Designing an antibody against DivK

One aspartate on a helix of DivK, a bacterial response regulator, is met by both chains of our starting antibody fragment. Beside it lies a hydrophobic patch, with a pair of glutamates farther along the helix. All structures and binding effects here are computed rather than measured.

The target: MSKKVLVVEDDPRSLKLVRDLVEALGYQALEAMNGLDGVIMAEEQHPDLIFMDIQMPVMDGLEAIKRIRALPSNNSIPIIVLTAYSLPTEESEIRASGCNDLMTKPIDTRRLVALLHEYLGAA

The starting design: VH: QVQLVQSGAEVKKPGSSVKVSCKASGGSFSRRGIGWVRQAPGQGLEWMGVIYLRVDYIDYPQRFQGRVTITADESTATAYMELRSLRSDDTAVYYCARPSEENYRYGVFGYWGQGTLVTVSS VL: DIQMTQSPSSLSASVGDRVTITCRASDMIFNSLNWYQHKPGEAPKLLIYSDDKLQTGVPSRFSGSGSGTDFTLTINNLQPEDFATYYCQQRFSATPSFGGGTKVEIK

Co-folded model of the target and the binder:
Amino acid sequence: MSKKVLVVEDDPRSLKLVRDLVEALGYQALEAMNGLDGVIMAEEQHPDLIFMDIQMPVMDGLEAIKRIRALPSNNSIPIIVLTAYSLPTEESEIRASGCNDLMTKPIDTRRLVALLHEYLGAA
Amino acid sequence: QVQLVQSGAEVKKPGSSVKVSCKASGGSFSRRGIGWVRQAPGQGLEWMGVIYLRVDYIDYPQRFQGRVTITADESTATAYMELRSLRSDDTAVYYCARPSEENYRYGVFGYWGQGTLVTVSS
Amino acid sequence: DIQMTQSPSSLSASVGDRVTITCRASDMIFNSLNWYQHKPGEAPKLLIYSDDKLQTGVPSRFSGSGSGTDFTLTINNLQPEDFATYYCQQRFSATPSFGGGTKVEIK
Repeated sequence: MSKKVLVVEDDPRSLKLVRDLVEALGYQALEAMNGLDGVIMAEEQHPDLIFMDIQMPVMDGLEAIKRIRALPSNNSIPIIVLTAYSLPTEESEIRASGCNDLMTKPIDTRRLVALLHEYLGAA
Repeated sequence: QVQLVQSGAEVKKPGSSVKVSCKASGGSFSRRGIGWVRQAPGQGLEWMGVIYLRVDYIDYPQRFQGRVTITADESTATAYMELRSLRSDDTAVYYCARPSEENYRYGVFGYWGQGTLVTVSS
Repeated sequence: DIQMTQSPSSLSASVGDRVTITCRASDMIFNSLNWYQHKPGEAPKLLIYSDDKLQTGVPSRFSGSGSGTDFTLTINNLQPEDFATYYCQQRFSATPSFGGGTKVEIK
């Protein structure tokens, strides 16, 4: 059974980058392009880890995290935020949302691989 | 097999309200959103809103200006759409719809009710 | 809101024909374009989702293509049961929206 990684990202280029890395490492990649689909898939598919962008159509990532944490099950899944924000006040808000970690954009592939190994171990 | 069965046709006067029901059978009711779409005579399809109980999400388009309320009762597997302050241009067939079992993403509707004709006339 | 413009509004075709219907979005959308078939007296039926994915149980003579703002539904080898109105629909924004429809009529 391979572990499932949900990637929630509305930019197709970023989504493809993260998905391809997840799959290359031997995990099953799941995709959502807005926060609402992310919450739905977290509930339906029981991913082992979520990468969550912040700014997305329909529902943003902070709202999605709140809703995932309020689910009756699957509410403790590791969530790693992907953010373009670097200001301390924005980082504090993101960390208060209930995420486990964050990574700034542009995505550093070495950091992404390290985070996958930290939270999931080898595939 | 998922089936959506709607309440019967209604004739209403302007200024009144209507509440259309949509009962789901088969599959999990609370795990899927129930959306509402209408079609006025000679017109295309128009989005009216959605309720997604399991993820605590409800949304309506601004064009109904607070006239619509969508609710759901999980114990009876029934969703409701209430439209208030009815006008003659609210005459339409009203459909409920939900995602299929294999494609449960927001706004992809694989199962539809049979439709409910609401006629608004004086 | 994202507006969807379909063309043509109607077309006439014969059984066995290949027909194409176009849909244009007012803004770019990604993996979010659906196609529905609607016959009088029946509920709409999902044909295509996520731009080009065929819904289970839909004949393979239906196909979707396109991306971004421009999308096409193609019906190969048109059958008598395919005479209907076809709608595109986007789900990219919080307010999903439908195109105006394309009525496919017998020639």

Numbering is sequential along each chain. Antibody residues are marked VH or VL, and unmarked residues, such as that aspartate, Asp37, belong to DivK. Each trial mutates the incumbent, the best design so far.

Would I regret ordering VH Val55→Met + VH Asp56→Arg? Prediction: probably, as binding gets far worse. In CDR-H2, VH Val55 packs against Val39 and Ile40, and both original residues make backbone hydrogen bonds with Arg67. The variant has no reliable bound structure. Methionine may crowd the helix, or the new arginine may repel Arg67.

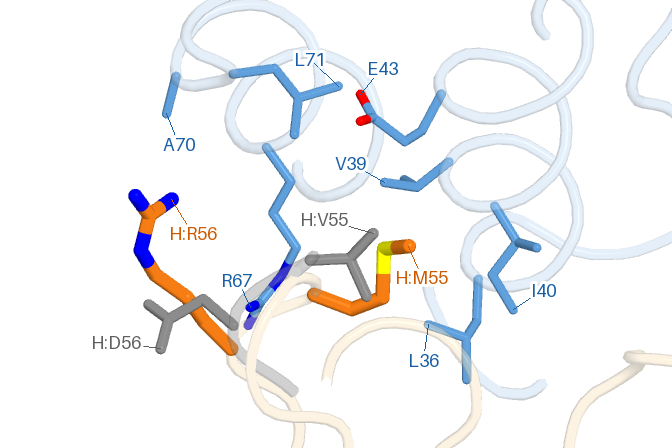
VH Val55→Met + VH Asp56→Arg near Val39, Ile40 and Arg67, with old side chains gray, new ones orange and target residues blue. Only one of the repeated predictions is pictured each time, with dashes for its possible hydrogen bonds; the text goes by what most predictions agree on, which may be fewer bonds.

Where does VH Tyr52→Phe + VH Asp56→Leu land relative to the incumbent? Prediction: far below it. VH Tyr52 normally rests on Ile40, but this complex is too uncertain to show what replaces that contact. Both failures remove VH Asp56, hinting that its charge or shape matters beside Arg67, though neither isolates it.

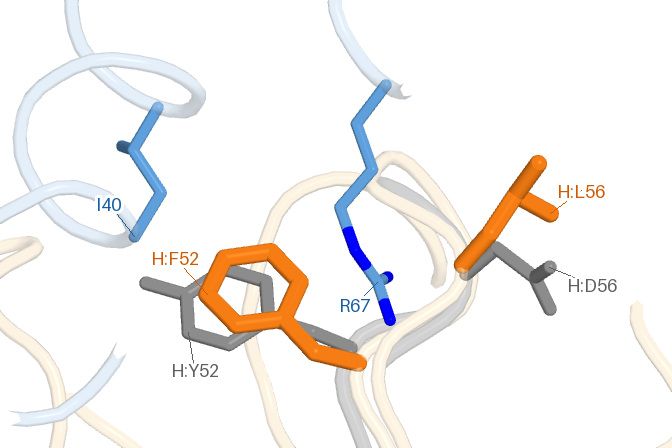
VH Tyr52→Phe + VH Asp56→Leu with Ile40 and Arg67.

Would switching to VL Phe30→Tyr improve our hit? Prediction: no, it is a lateral move. Either ring in this CDR-L1 position lies against Pro12 and Met33, and the added hydroxyl brings no new contact.

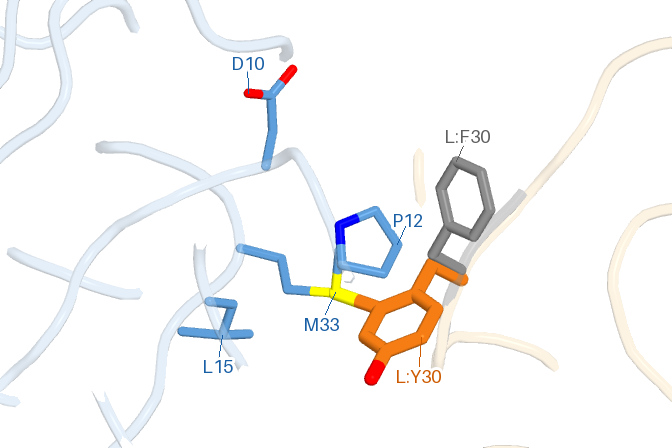
VL Phe30→Tyr beside Pro12 and Met33.

Is VH Tyr57→Phe + VL Arg91→Glu an order I'd regret? Prediction: probably, since binding is much weaker. VH Tyr57 covers Leu36 and Met59, while VL Arg91 in CDR-L3 forms a salt bridge with Asp37. No convincing complex emerges. Setting glutamate opposite aspartate is the likelier problem, but the lost hydroxyl could contribute.

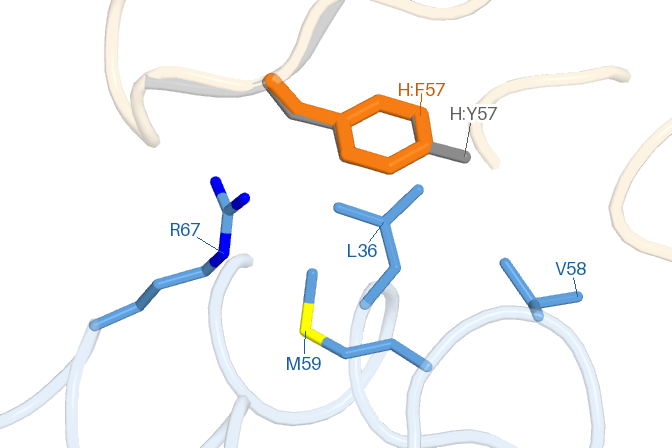
VH Tyr57→Phe near Leu36, Val58 and Met59.

How does VH Tyr106→Phe compare with the incumbent? Prediction: it lands above it, and becomes the new incumbent. This CDR-H3 residue still packs against Leu36 and Val58 and keeps its backbone hydrogen bond with Asp37. The unchanged contacts don't explain the gain, though a ring without a hydroxyl may suit these greasy neighbours better.

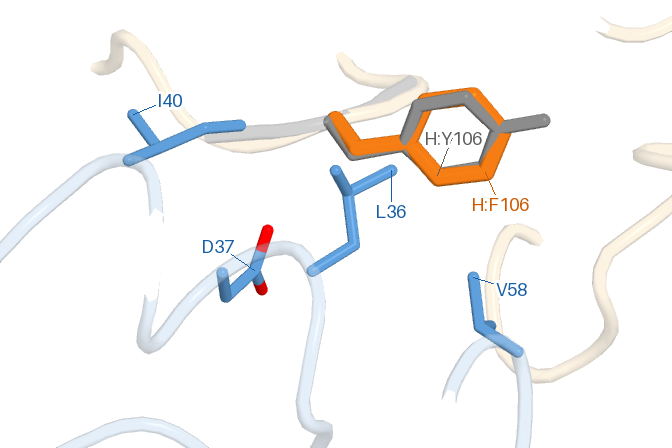
VH Tyr106→Phe among Leu36, Asp37, Ile40 and Val58.

Would adopting VH Arg105→Ser + VL Phe30→Leu move us forward? Prediction: no, only sideways. VH Arg105 packs against Asp37 and hydrogen-bonds to the Glu31 backbone, whereas serine merely grazes Asp37. VL Leu30 keeps Pro12 but lets go of Met33. The lost contacts appear dispensable, at least in this combination.

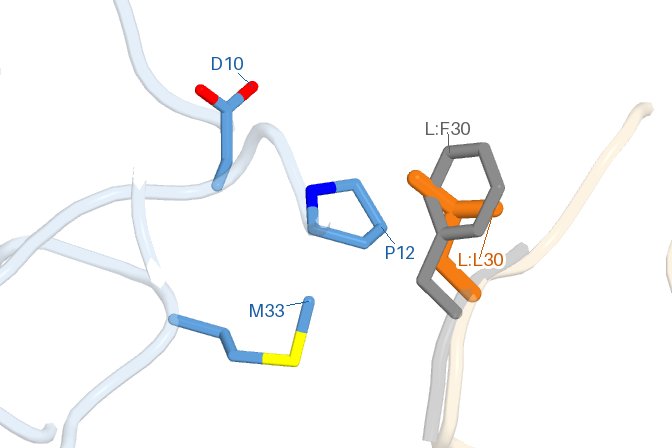
VL Phe30→Leu near Pro12 and Met33.

Would I be sorry to order VL Phe30→Ala + VL Ser93→Gly? Prediction: probably, because binding gets worse. Alanine still reaches Pro12 and Met33, and glycine, like serine, just brushes Val58. Elsewhere, VL Ala94 leaves Val58 and VH Arg105 loses its bond to Glu31. Alanine may bury too little surface, or glycine may loosen CDR-L3.

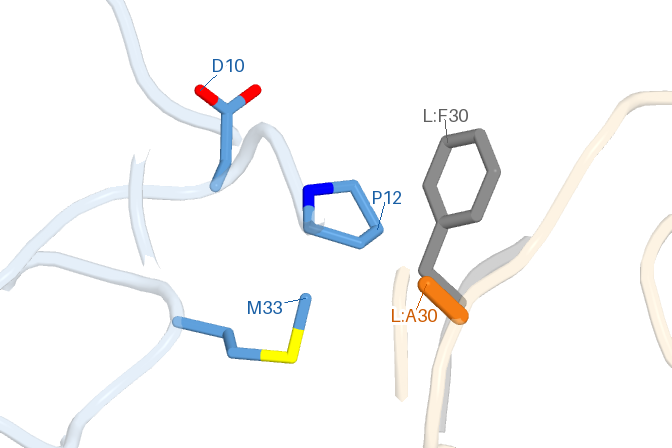
VL Phe30→Ala near Pro12 and Met33.

Where does VL Phe92→Tyr stand against the incumbent? Prediction: on par. Aromatic rings sit well against proline, and both of these CDR-L3 side chains pack on Pro57. The hydroxyl makes no evident difference.

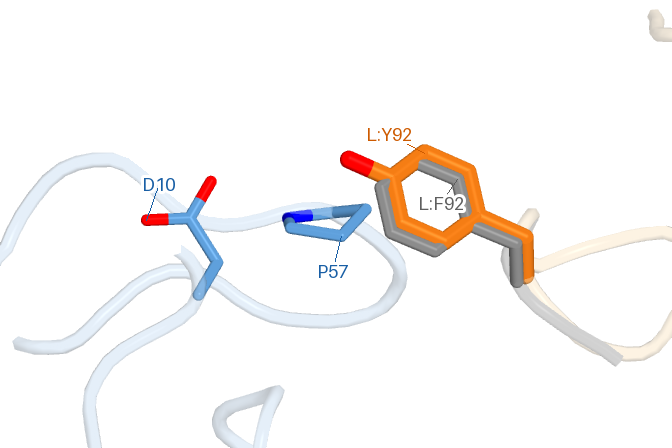
VL Phe92→Tyr with Asp10 and Pro57.

Would trading the incumbent for VH Tyr52→Leu + VL Phe30→Trp help? Prediction: no, it is a major setback. The original rings meet Ile40 on the VH side and Pro12 and Met33 on the VL side, and the variant cannot be placed with confidence. Leucine may cover Ile40 poorly, or tryptophan may be too bulky.

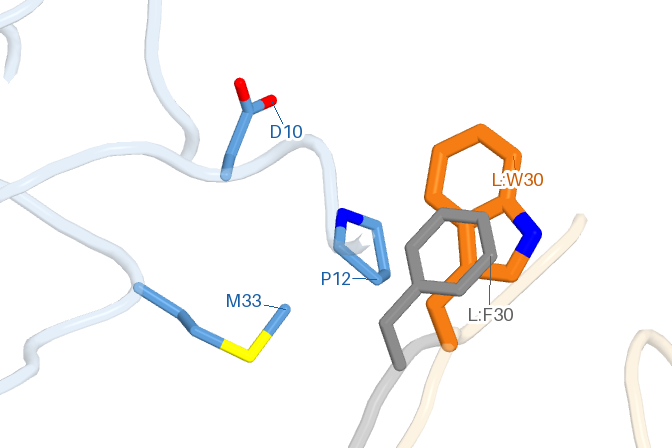
VL Phe30→Trp near Asp10, Pro12 and Met33.

Is VL Arg91→Tyr something I'd regret ordering? Prediction: probably, as binding weakens. The salt bridge to Asp37 disappears, and tyrosine finds no lasting contact. VH Arg105 pairs with Asp37 instead, but VH Tyr104 loses its packing on Ile40 and Glu44 and its hydrogen bond to Gln45. This single mutation suggests that Asp37 is best served by a positive charge from VL.

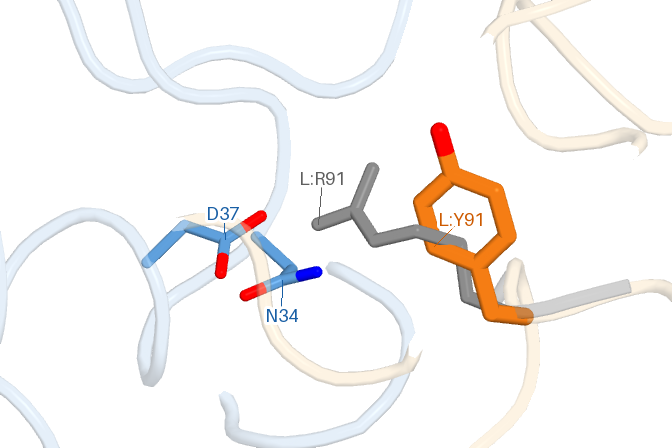
VL Arg91→Tyr beside Asn34 and Asp37.

Where does VH Gly110→Ala land? Prediction: level with the incumbent. Neither residue at this CDR-H3 position makes steady contact with DivK. VH Tyr104 stops packing on Gln45 and VH Arg105 loses its bond to Glu31, at no apparent cost.

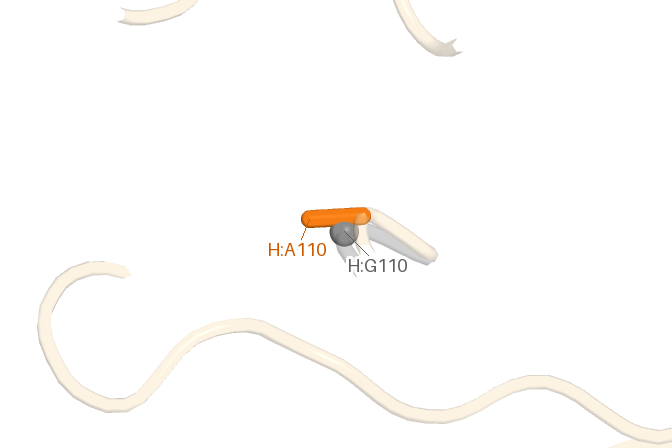
VH Gly110→Ala, with no target residue close enough to draw.

Would swapping in VH Tyr104→Trp + VL Ser93→Gly improve our hit? Prediction: no, it is a setback. In the incumbent, VH Tyr104 spans Ile40, Met41, Glu44 and Gln45, hydrogen-bonding to the last. Tryptophan keeps only Ile40 and Met41, while VL Gly93 still skims Val58. VH Arg105 loses Glu31, and VH Phe106 loses both Val58 and its bond to Asp37. The larger ring may displace CDR-H3, but the glycine, now in two weaker variants, is also suspect.

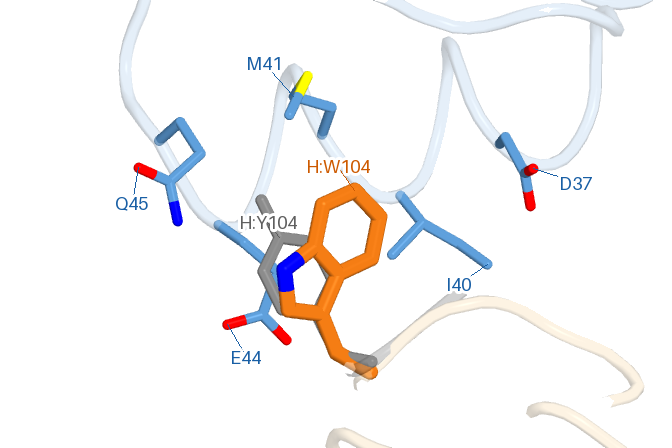
VH Tyr104→Trp against Ile40, Met41, Glu44 and Gln45.

Would I regret an order of VH Arg54→Glu + VL Asn31→Trp? Prediction: probably, with binding far worse. VH Arg54 packs against Glu43 and forms a salt bridge with it, and VL Asn31 touches Met33. The variant yields no trustworthy complex. Repulsion from Glu43 is a plausible cause, as is crowding by tryptophan.

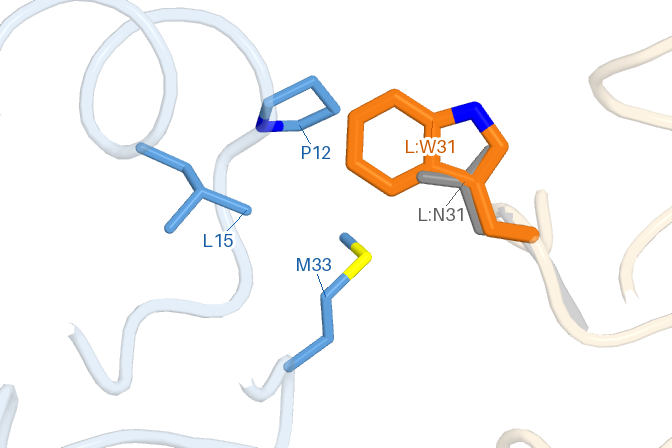
VL Asn31→Trp near Pro12, Leu15 and Met33.

How does VH Tyr104→Pro + VL Phe92→Trp place against the incumbent? Prediction: above it, so both mutations carry forward. Proline keeps Ile40 and Glu44 while giving up Met41 and Gln45. Tryptophan extends beyond Pro57 to Asp10 and Met33, and VH Arg31 gains a salt bridge with Glu43. A stiffer CDR-H3, broader coverage by tryptophan, or both could be responsible.

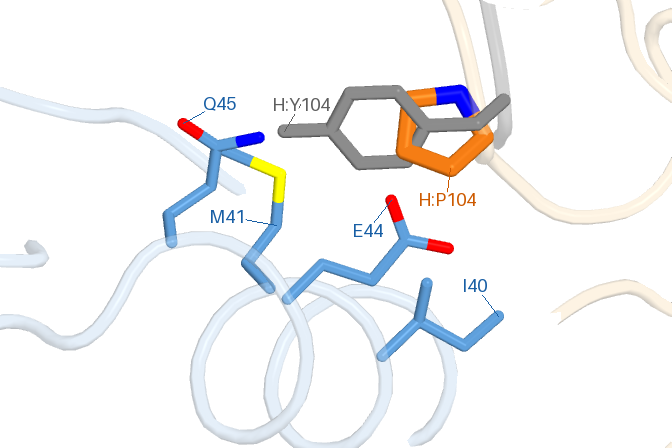
VH Tyr104→Pro near Ile40, Met41, Glu44 and Gln45.

Would moving to VH Phe109→Tyr + VL Phe30→Tyr strengthen our hit? Prediction: yes, it is an improvement, and both are kept. VH position 109 in CDR-H3 has no steady target contact with either ring, VL Tyr30 retains Pro12 and Met33, and the VH Arg31 bridge to Glu43 disappears. These contacts don't account for the gain. VL Phe30→Tyr alone was neutral, but in an earlier design, so the credit stays with the pair.

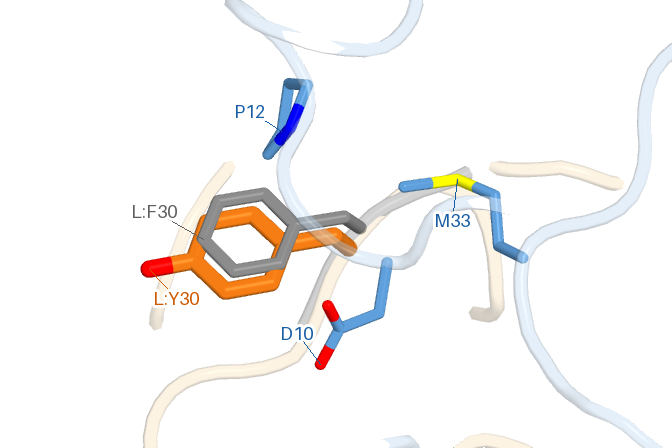
VL Phe30→Tyr with Asp10, Pro12 and Met33.

The best design overall carries VH Tyr104→Pro + VH Tyr106→Phe + VH Phe109→Tyr + VL Phe30→Tyr + VL Phe92→Trp. It is predicted to bind far better than the starting design, with moderate confidence in the modelled interface.

Its sequences: VH: QVQLVQSGAEVKKPGSSVKVSCKASGGSFSRRGIGWVRQAPGQGLEWMGVIYLRVDYIDYPQRFQGRVTITADESTATAYMELRSLRSDDTAVYYCARPSEENPRFGVYGYWGQGTLVTVSS VL: DIQMTQSPSSLSASVGDRVTITCRASDMIYNSLNWYQHKPGEAPKLLIYSDDKLQTGVPSRFSGSGSGTDFTLTINNLQPEDFATYYCQQRWSATPSFGGGTKVEIK

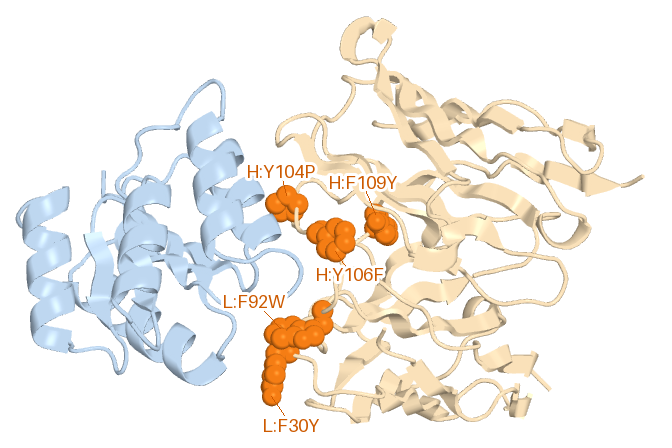
The whole final complex, with DivK pale blue, the antibody pale orange and side chains that differ from the start as orange spheres.

So what does DivK want? The predictions favor positive charges facing its acidic helix: VL Arg91 at Asp37, the best supported, along with VH Arg54 at Glu43 and VH Arg32 at Glu44, though the latter is never mutated. They favor hydrophobic cover for the neighbouring patch, with phenylalanine at VH 106 on Leu36 and Val58. CDR-H2 is best left intact, with VH Tyr52 and VH Val55 on Ile40, VH Tyr57 on Leu36 and Met59, and VH Asp56 by Arg67. Every variant touching that loop fares far worse, although each carries a second mutation.

Around the edges, the predictions favor compact proline at VH 104 together with broad tryptophan at VL 92 over Pro57, and tyrosine at VL 30 on Pro12 and Met33 together with tyrosine at VH 109. Above all, they argue against removing or reversing the charges that face Asp37 from VL and Glu43 from VH. Glycine at VL 93 and tryptophan at VL 30, VL 31 or VH 104 also deserve caution, since each appears only in pairs predicted to bind worse.